The starting design is a 73-residue helical minibinder against quercetin 2,3-dioxygenase from Thermaceae, or possibly one domain of it. All structures and binding effects here are computed, and none has been checked by experiment.

Target sequence: MGAYTRAMNVFPEWFKAFRHVTLWPGMDMPVLSGQGGQIGFGHVSEDTEVPEHAHSGQWGVVLEGRVEFVIGGERRVYTKGDYYHIPAGVPHSARLAAGTAFIDVWEGRRFSEESMK

Starting binder sequence: EDDDDMDDGEREEAALAALDDMMESVTPYFLANGISPKLMDRLYNLFADEIKKTKPPKSKVRKFKRVLLDALQ

Here is the predicted structure of the unmutated complex.
């Protein structure tokens, strides 16, 4: 399979059965939730911009593709195997290349029970 | 190739064993990159709870292990 298959979601099909949150229109992300934390499994099929925002602290790792973050005003490119940490309350924005997959981990409940499907 | 002959208890046990194997393999990479042991315990418990609920084939857990190691190595 060629370049098209590299844009496919690398997460197992099993993750589709997880509850999910809509991060923005058209972007649903599987999320596991429990006492004291949440973990999300993100994949974008096209070039995507995430506007600047802030929330509780998060940690993440890029599993495939490329993320250009601006965190607290500092710009850096993250690729496969790169880890990032966004302290609570720190403004950040991102540009994700098509085919990017990542794991995000939040301490505490980042997404309300009401927002989960 | 699949686990159609396993009952739910057997499938769950196999998937949890695969989770233990995955966590053992990936935890050193996460810890080396600033993820605390407490957070690793929470990640484990989140996956364990989901496995107990949905009882996926162990092959799905092994696929996720491969995805993680491929990225983290």
């Amino acid at each position: 399979m060629g370049a098209y298959t590299r844009a496919m979601n690398v997460f197992p099909e099993w993750f589709k059965a997880f509850r999910h949150v809509t991060l923005w229109p058209g972007m649903d992300m599987p999320v596991l939730s429990g006492q004291g934390g949440q973990i999300g499994f993100g994949h974008v099929s096209e070039d995507t911009e995430v506007p600047e925002h802030a929330h509780s602290g998060q940690w993440g790792v890029v599993l495939e593709g490329r993320v250009e973050f601006v965190i607290g005003g500092e710009r850096r490119v993250y690729t496969k195997g790169d880890y990032y940490h966004i302290p609570a309350g720190v403004p950040h924005s991102a540009r994700l290349a098509a085919g990017t997959a990542f794991i995000d981990v939040w301490e505490g409940r980042r997404f309300s029970e009401e927002s989960m499907k | 190739e699949d686990d159609d002959d396993m009952d739910d208890g057997e499938r769950e046990e196999a998937a949890l064993a695969a989770l233990d194997d995955m966590m053992e393999s990936v935890t050193p990479y996460f810890l080396a990159n600033g993820i605390s042991p407490k957070l690793m315990d929470r990640l484990y418990n989140l996956f364990a709870d989901e496995i107990k609920k949905t009882k996926p084939p162990k092959s799905k857990v092994r696929k996720f292990k491969r995805v993680l190691l491929d990225a983290l190595q």

The binder sits mainly on its second and third helices. From helix 2, Leu43 and Leu46 lie against the target's strands around Ile39, while Phe47 and Glu50 meet target Trp14 and Leu32. From helix 3, Lys60 also touches target Trp14, Phe64 rests among target phenylalanines, and Leu68 and Ala71 cover target Leu63. Binder Phe30, in helix 1, contacts target Tyr83, and Ile35, in the following loop, reaches target Trp59.

Each mutant is a binder made from and compared with the baseline, the best design so far, which at first is the starting design.

## Mutant 1: positions 43 and 68

With p.Leu43Phe and p.Leu68Lys, the binder is far less likely to bind, by the model, and has no reliable pose. Baseline Leu43 contacts target Ile39 and Val105, and Leu68 contacts target Leu63. Extra bulk at the first hydrophobic site or charge at the second could be responsible.

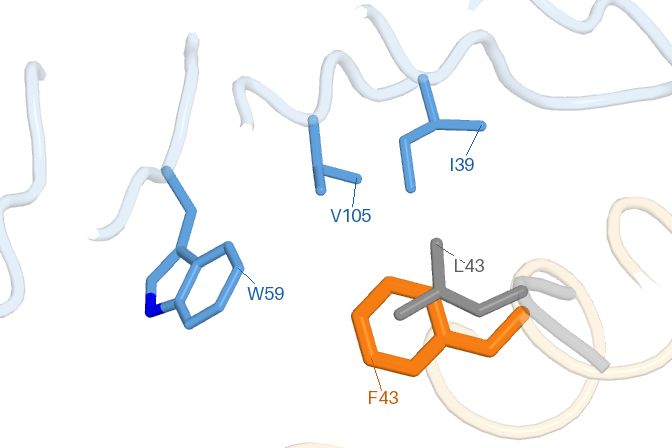
The p.Leu43Phe change overlaid on the baseline pose near target Ile39, Trp59 and Val105, with the old side chain gray, the new orange and target residues blue. Here and below, any dashes link polar atoms that lie close in one sampled model; the text counts only contacts that most of the models share.

## Mutant 2: positions 63 and 68

Pairing p.Lys63Arg with p.Leu68His makes predicted binding much less likely. No dependable complex shows what becomes of their respective contacts with target Pro12 and Leu63. Arginine preserves the charge, so the more polar histidine is the likelier cause, though neither change is isolated.

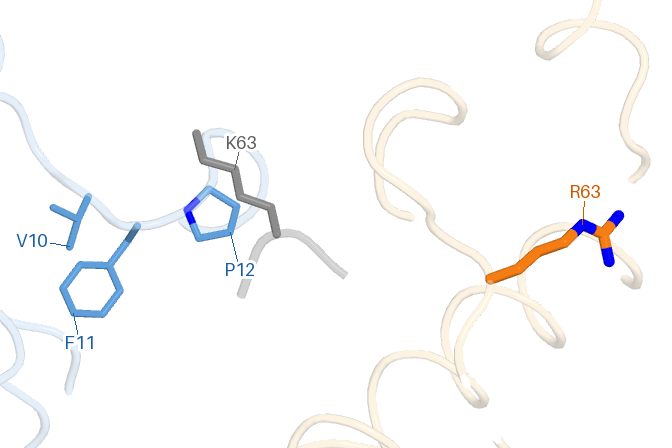
The p.Lys63Arg change overlaid on the baseline pose, beside target Val10, Phe11 and Pro12.

## Mutant 3: position 68

Alone, p.Leu68Phe sharply lowers the modeled likelihood of binding and leaves the pose uncertain. Phenylalanine is still hydrophobic, which suggests that the site beside target Leu63 depends on leucine's size and shape too.

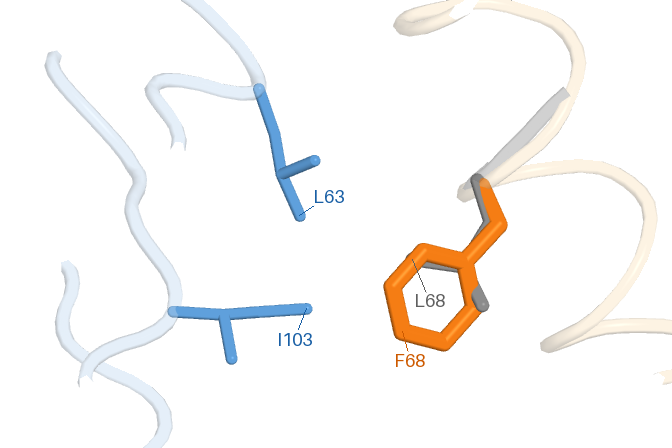
The p.Leu68Phe change with target Leu63 and Ile103.

## Mutant 4: position 64

The p.Phe64Tyr mutant is much less likely to bind, by the model, which cannot place it reliably. Binder Phe64 nestles against target Phe11, Pro12, Phe15, Phe41 and Ile103. This nonpolar pocket probably accommodates an added hydroxyl poorly.

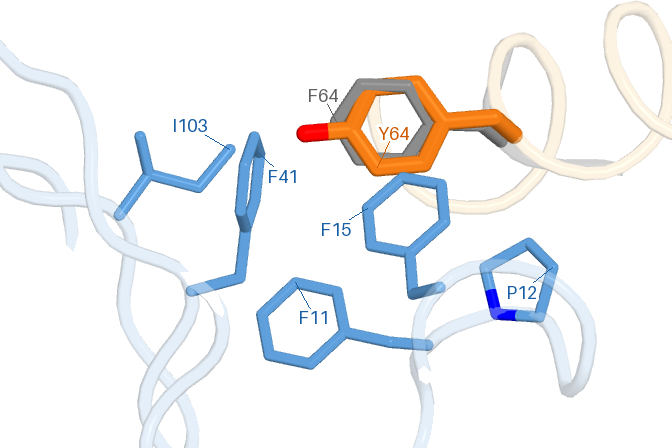
The p.Phe64Tyr change among target Phe11, Pro12, Phe15, Phe41 and Ile103.

## Mutant 5: positions 30 and 50

Together, p.Phe30Tyr and p.Glu50Ile leave binding far less likely in the model. The first adds a hydroxyl near target Tyr83, and the second puts a shorter, branched side chain where glutamate lies along target Trp14, Phe18 and Leu32. No clear pose emerges, and their effects cannot be separated.

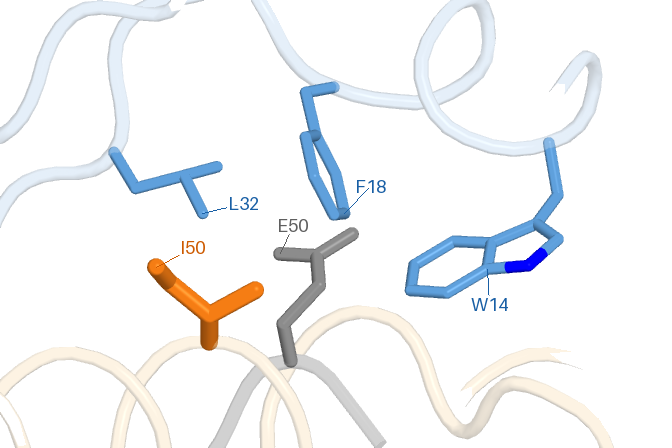
The p.Glu50Ile change beside target Trp14, Phe18 and Leu32.

## Mutant 6: position 50

After p.Glu50Asp, the predicted chance of binding falls steeply, with no settled pose. Aspartate keeps the charge but is one methylene shorter. Glutamate's length therefore seems to matter for reaching across target Trp14, Phe18 and Leu32.

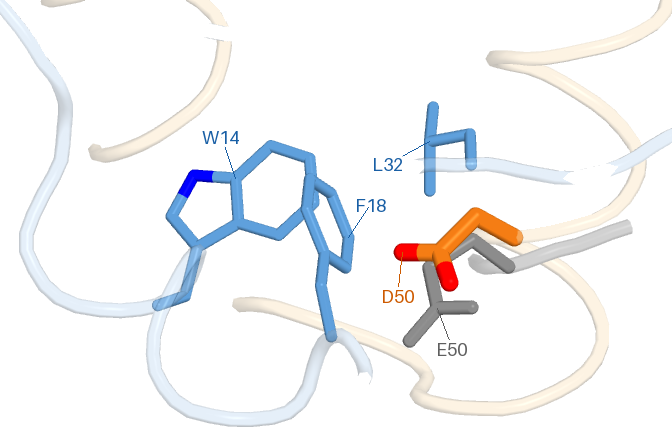
The p.Glu50Asp change beside target Trp14, Phe18 and Leu32.

## Mutant 7: positions 47 and 50

A binder carrying p.Phe47Ser and p.Glu50Leu is far less likely to bind, by the model, and its placement is unresolved. Serine removes the ring that meets target Trp14, Phe15, Leu32 and Phe41, plausibly leaving a cavity. Leucine alters the adjoining contact and may contribute.

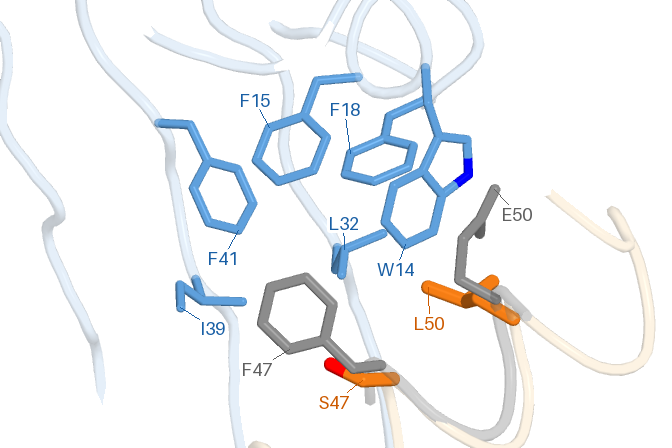
Both p.Phe47Ser and p.Glu50Leu overlaid on the baseline pose, near target Trp14, Phe15, Phe18, Leu32 and Phe41.

## Mutant 8: position 64

The change p.Phe64Arg makes modeled binding much less likely. There is no trustworthy pose, but keeping the old one would presumably bury a charge among the target's phenylalanines, in place of a neutral ring.

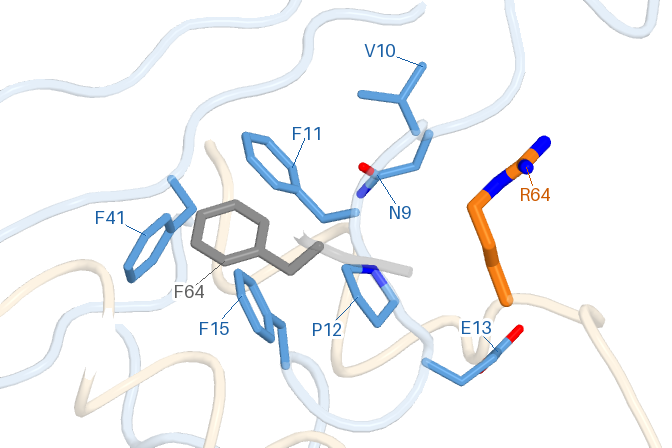
The p.Phe64Arg change overlaid on the baseline pose, near target Phe11, Pro12, Phe15 and Phe41.

## Mutant 9: positions 46 and 71

Given p.Leu46His and p.Ala71Tyr, the model finds binding far less likely and offers no convincing complex. Histidine brings polarity where leucine covers target Leu32, Ser33 and Ile39. Tyrosine needs much more room than alanine occupies beside target Leu63 and Lys80. Either could disrupt the fit.

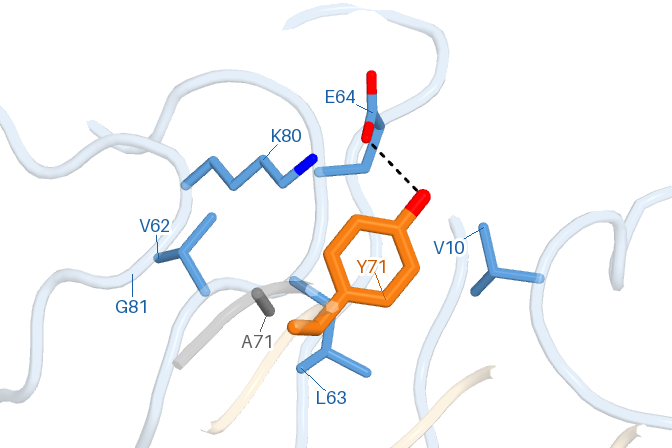
The p.Ala71Tyr change near target Leu63, Glu64, Lys80 and Gly81.

## Mutant 10: positions 43 and 56

Combining p.Leu43Ala and p.Pro56Thr greatly reduces the computed likelihood of binding. Binder Ala43 only grazes target Ile39 and loses target Val105. Binder Thr56 still touches target Trp14, but binder Thr54 loses its hydrogen bond to that residue and binder Val61 its packing there. Binder Phe64 also parts from target Ile103, suggesting widespread loosening.

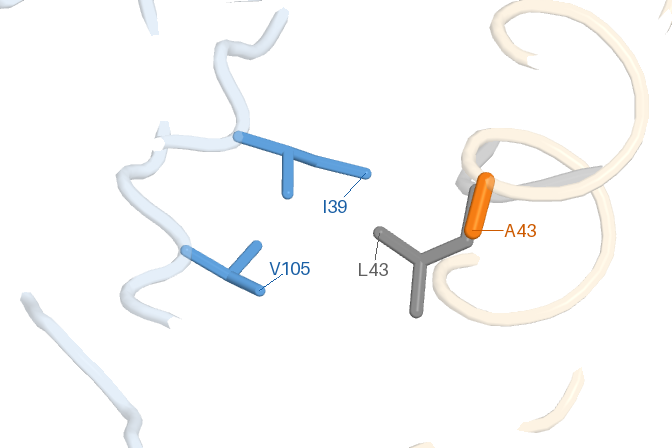
The p.Leu43Ala change with target Ile39 and Val105.

## Mutant 11: position 71

With p.Ala71Ile alone, binding is predicted to be much less likely, and the pose is doubtful. Alanine's methyl fits against target Leu63 and Lys80. A larger side chain probably holds helix 3 away from this surface.

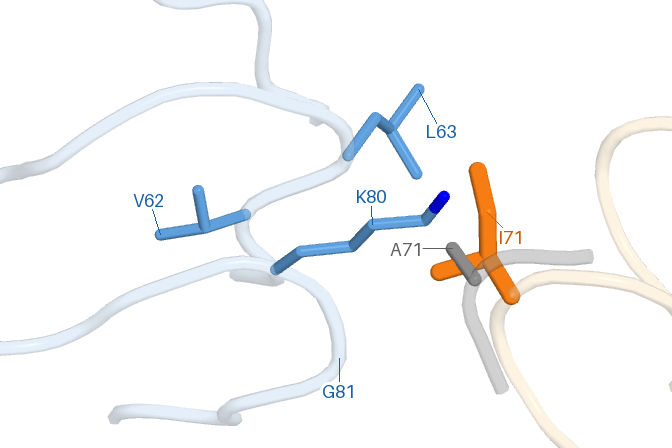
The p.Ala71Ile change near target Val62, Leu63, Lys80 and Gly81.

## Mutant 12: positions 46 and 50

The mutant with p.Leu46Pro and p.Glu50Val is less likely to bind, by the model. Proline, which tends to strain helices, trades target Ile39 for Gly34. Valine keeps target Phe18 but loses Trp14 and Leu32. Despite new contacts elsewhere, binder Phe30 leaves target Tyr83, and binder Thr54 loses its hydrogen bond to target Trp14.

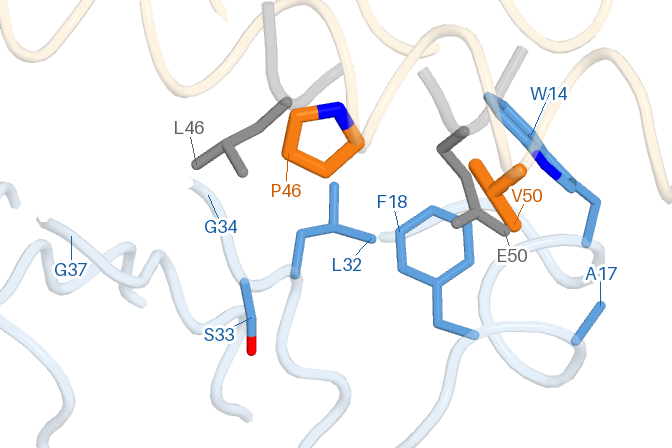
Both p.Leu46Pro and p.Glu50Val with target Trp14, Phe18, Leu32, Ser33 and Gly34.

## Mutant 13: position 64

For p.Phe64Asn, modeled binding is far less likely and no pose is reliable. A small polar amide is probably a poor substitute for the ring that fills the pocket around target Phe15 and Phe41.

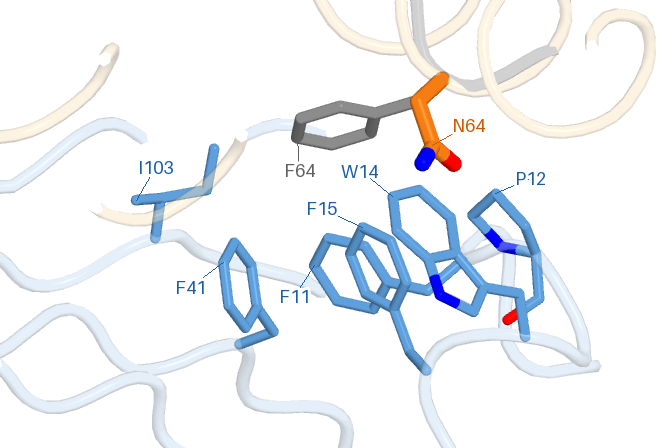
The p.Phe64Asn change overlaid on the baseline pose, among target Phe11, Phe15, Phe41 and Ile103.

## Mutant 14: position 60

The p.Lys60Asp mutant is far more likely to bind, by the model. Lysine simply rests against target Trp14, whereas aspartate keeps that contact, adds target Pro12 and hydrogen-bonds to the Trp14 backbone. A short carboxylate plausibly suits the exposed backbone at the start of this target helix. This mutant becomes the baseline.

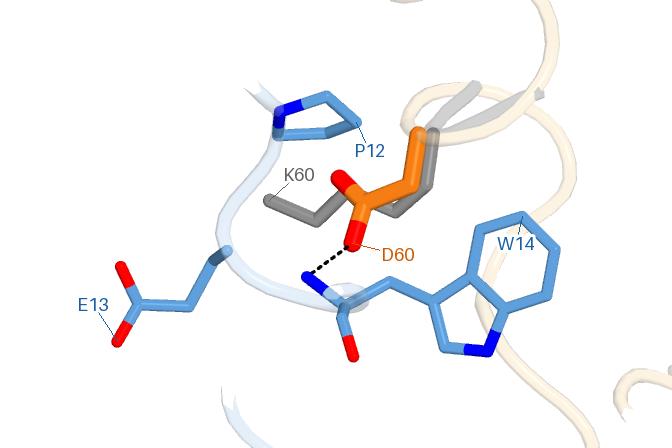
The p.Lys60Asp change with target Pro12, Glu13 and Trp14.

## Mutant 15: positions 42 and 64

Adding p.Arg42Glu and p.Phe64Tyr makes predicted binding less likely. Glutamate retains arginine's hydrogen bond to the backbone of target Gly36 and adds another at target Gln35. Tyrosine keeps target Pro12 and Phe15 but loses Phe11, Phe41 and Ile103. Given mutant 4, tyrosine is the probable cause.

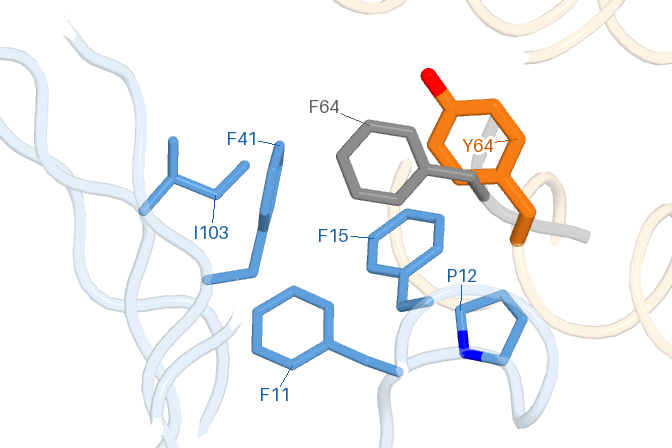
The p.Phe64Tyr change among target Phe11, Pro12, Phe15, Phe41 and Ile103.

## Mutant 16: positions 42 and 50

With p.Arg42Leu and p.Glu50Arg, the model rates binding about as likely as before. Leucine exchanges the hydrogen bond to target Gly36 for packing against target Gly34 and Gly37. Binder Arg50 keeps glutamate's contacts and hydrogen-bonds to the backbone of target Ala17, suggesting that reach matters more than charge here. Neither change is kept.

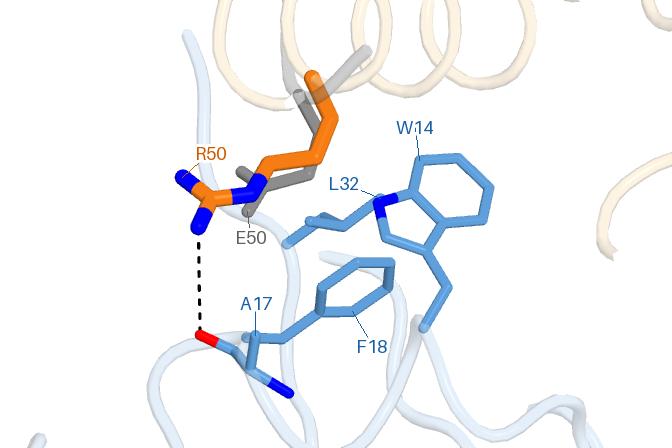
The p.Glu50Arg change with target Trp14, Ala17, Phe18 and Leu32.

## Mutant 17: positions 35 and 42

Together, p.Ile35Trp and p.Arg42Leu make the design more likely to bind, by the model. Where isoleucine touches target Trp59, tryptophan also spans target Gly60, Tyr83 and Val105. Leucine lies against target Gly36 and Gly37 without arginine's hydrogen bond, and binder Asp60 loses its own. Broader packing may outweigh these losses, though neither change is tested alone. Both enter the baseline.

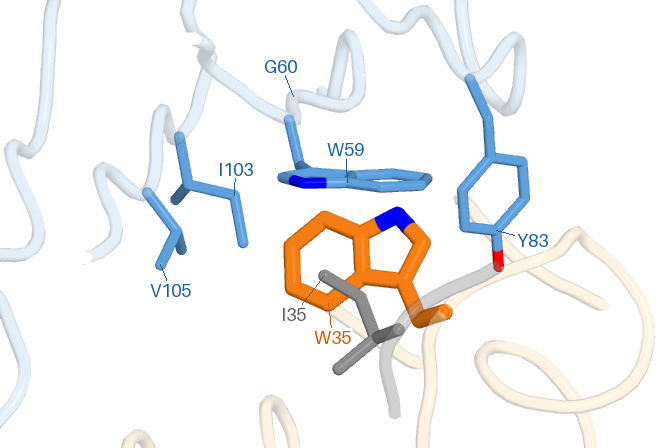
The p.Ile35Trp change with target Trp59, Gly60, Tyr83 and Val105.

## Mutant 18: positions 47 and 67

The pair p.Phe47Leu and p.Val67Ile leaves the modeled likelihood of binding essentially unchanged. Leucine holds target Trp14 and Leu32 but gives up Phe15 and Phe41, while isoleucine stays on target Val10. Binder Asp60 regains its hydrogen bond and binder Phe64 its contact with target Ile103, perhaps compensating. The baseline stands.

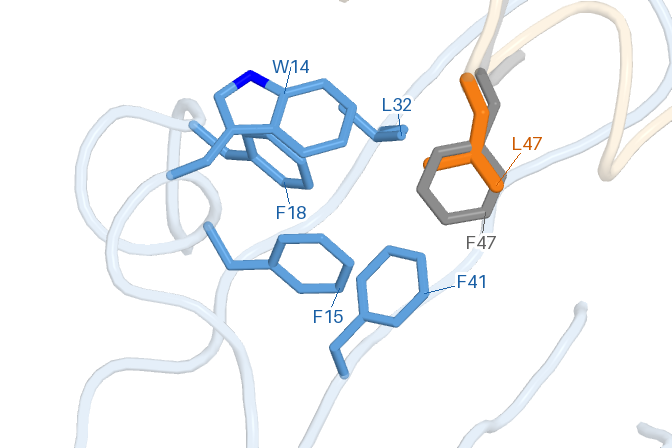
The p.Phe47Leu change with target Trp14, Phe15, Leu32 and Phe41.

## What the predictions favor

The best design is mutant 17, carrying p.Ile35Trp, p.Arg42Leu and p.Lys60Asp. Its interface is confidently modeled, and it is predicted to be far more likely to bind than the start.

Final binder sequence: EDDDDMDDGEREEAALAALDDMMESVTPYFLANGWSPKLMDLLYNLFADEIKKTKPPKSDVRKFKRVLLDALQ

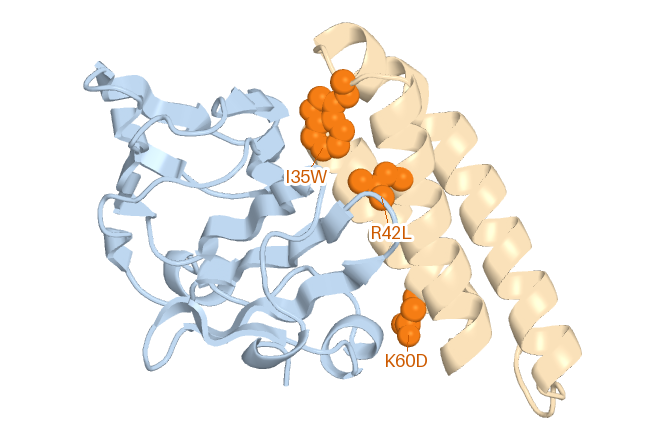
The final complex, with the target pale blue, the binder pale orange and side chains that differ from the start as orange spheres.

The predictions favor a closely fitted hydrophobic face. On the binder, that means phenylalanine at 64 for the target's aromatic pocket, leucine at 68 and small alanine at 71 over target Leu63. Paired changes also support leucines at 43 and 46, and phenylalanine or leucine at 47. Around target Trp14, aspartate at binder position 60 gives the clearest gain, and position 50 appears to need a long side chain such as glutamate or arginine. Tryptophan at 35 and leucine at 42 are favored together.

The model disfavors polar groups at binder position 64, an aromatic ring at 68, bulk at 71 and shortening at 50. Even conservative replacements at these sites can sharply reduce predicted binding.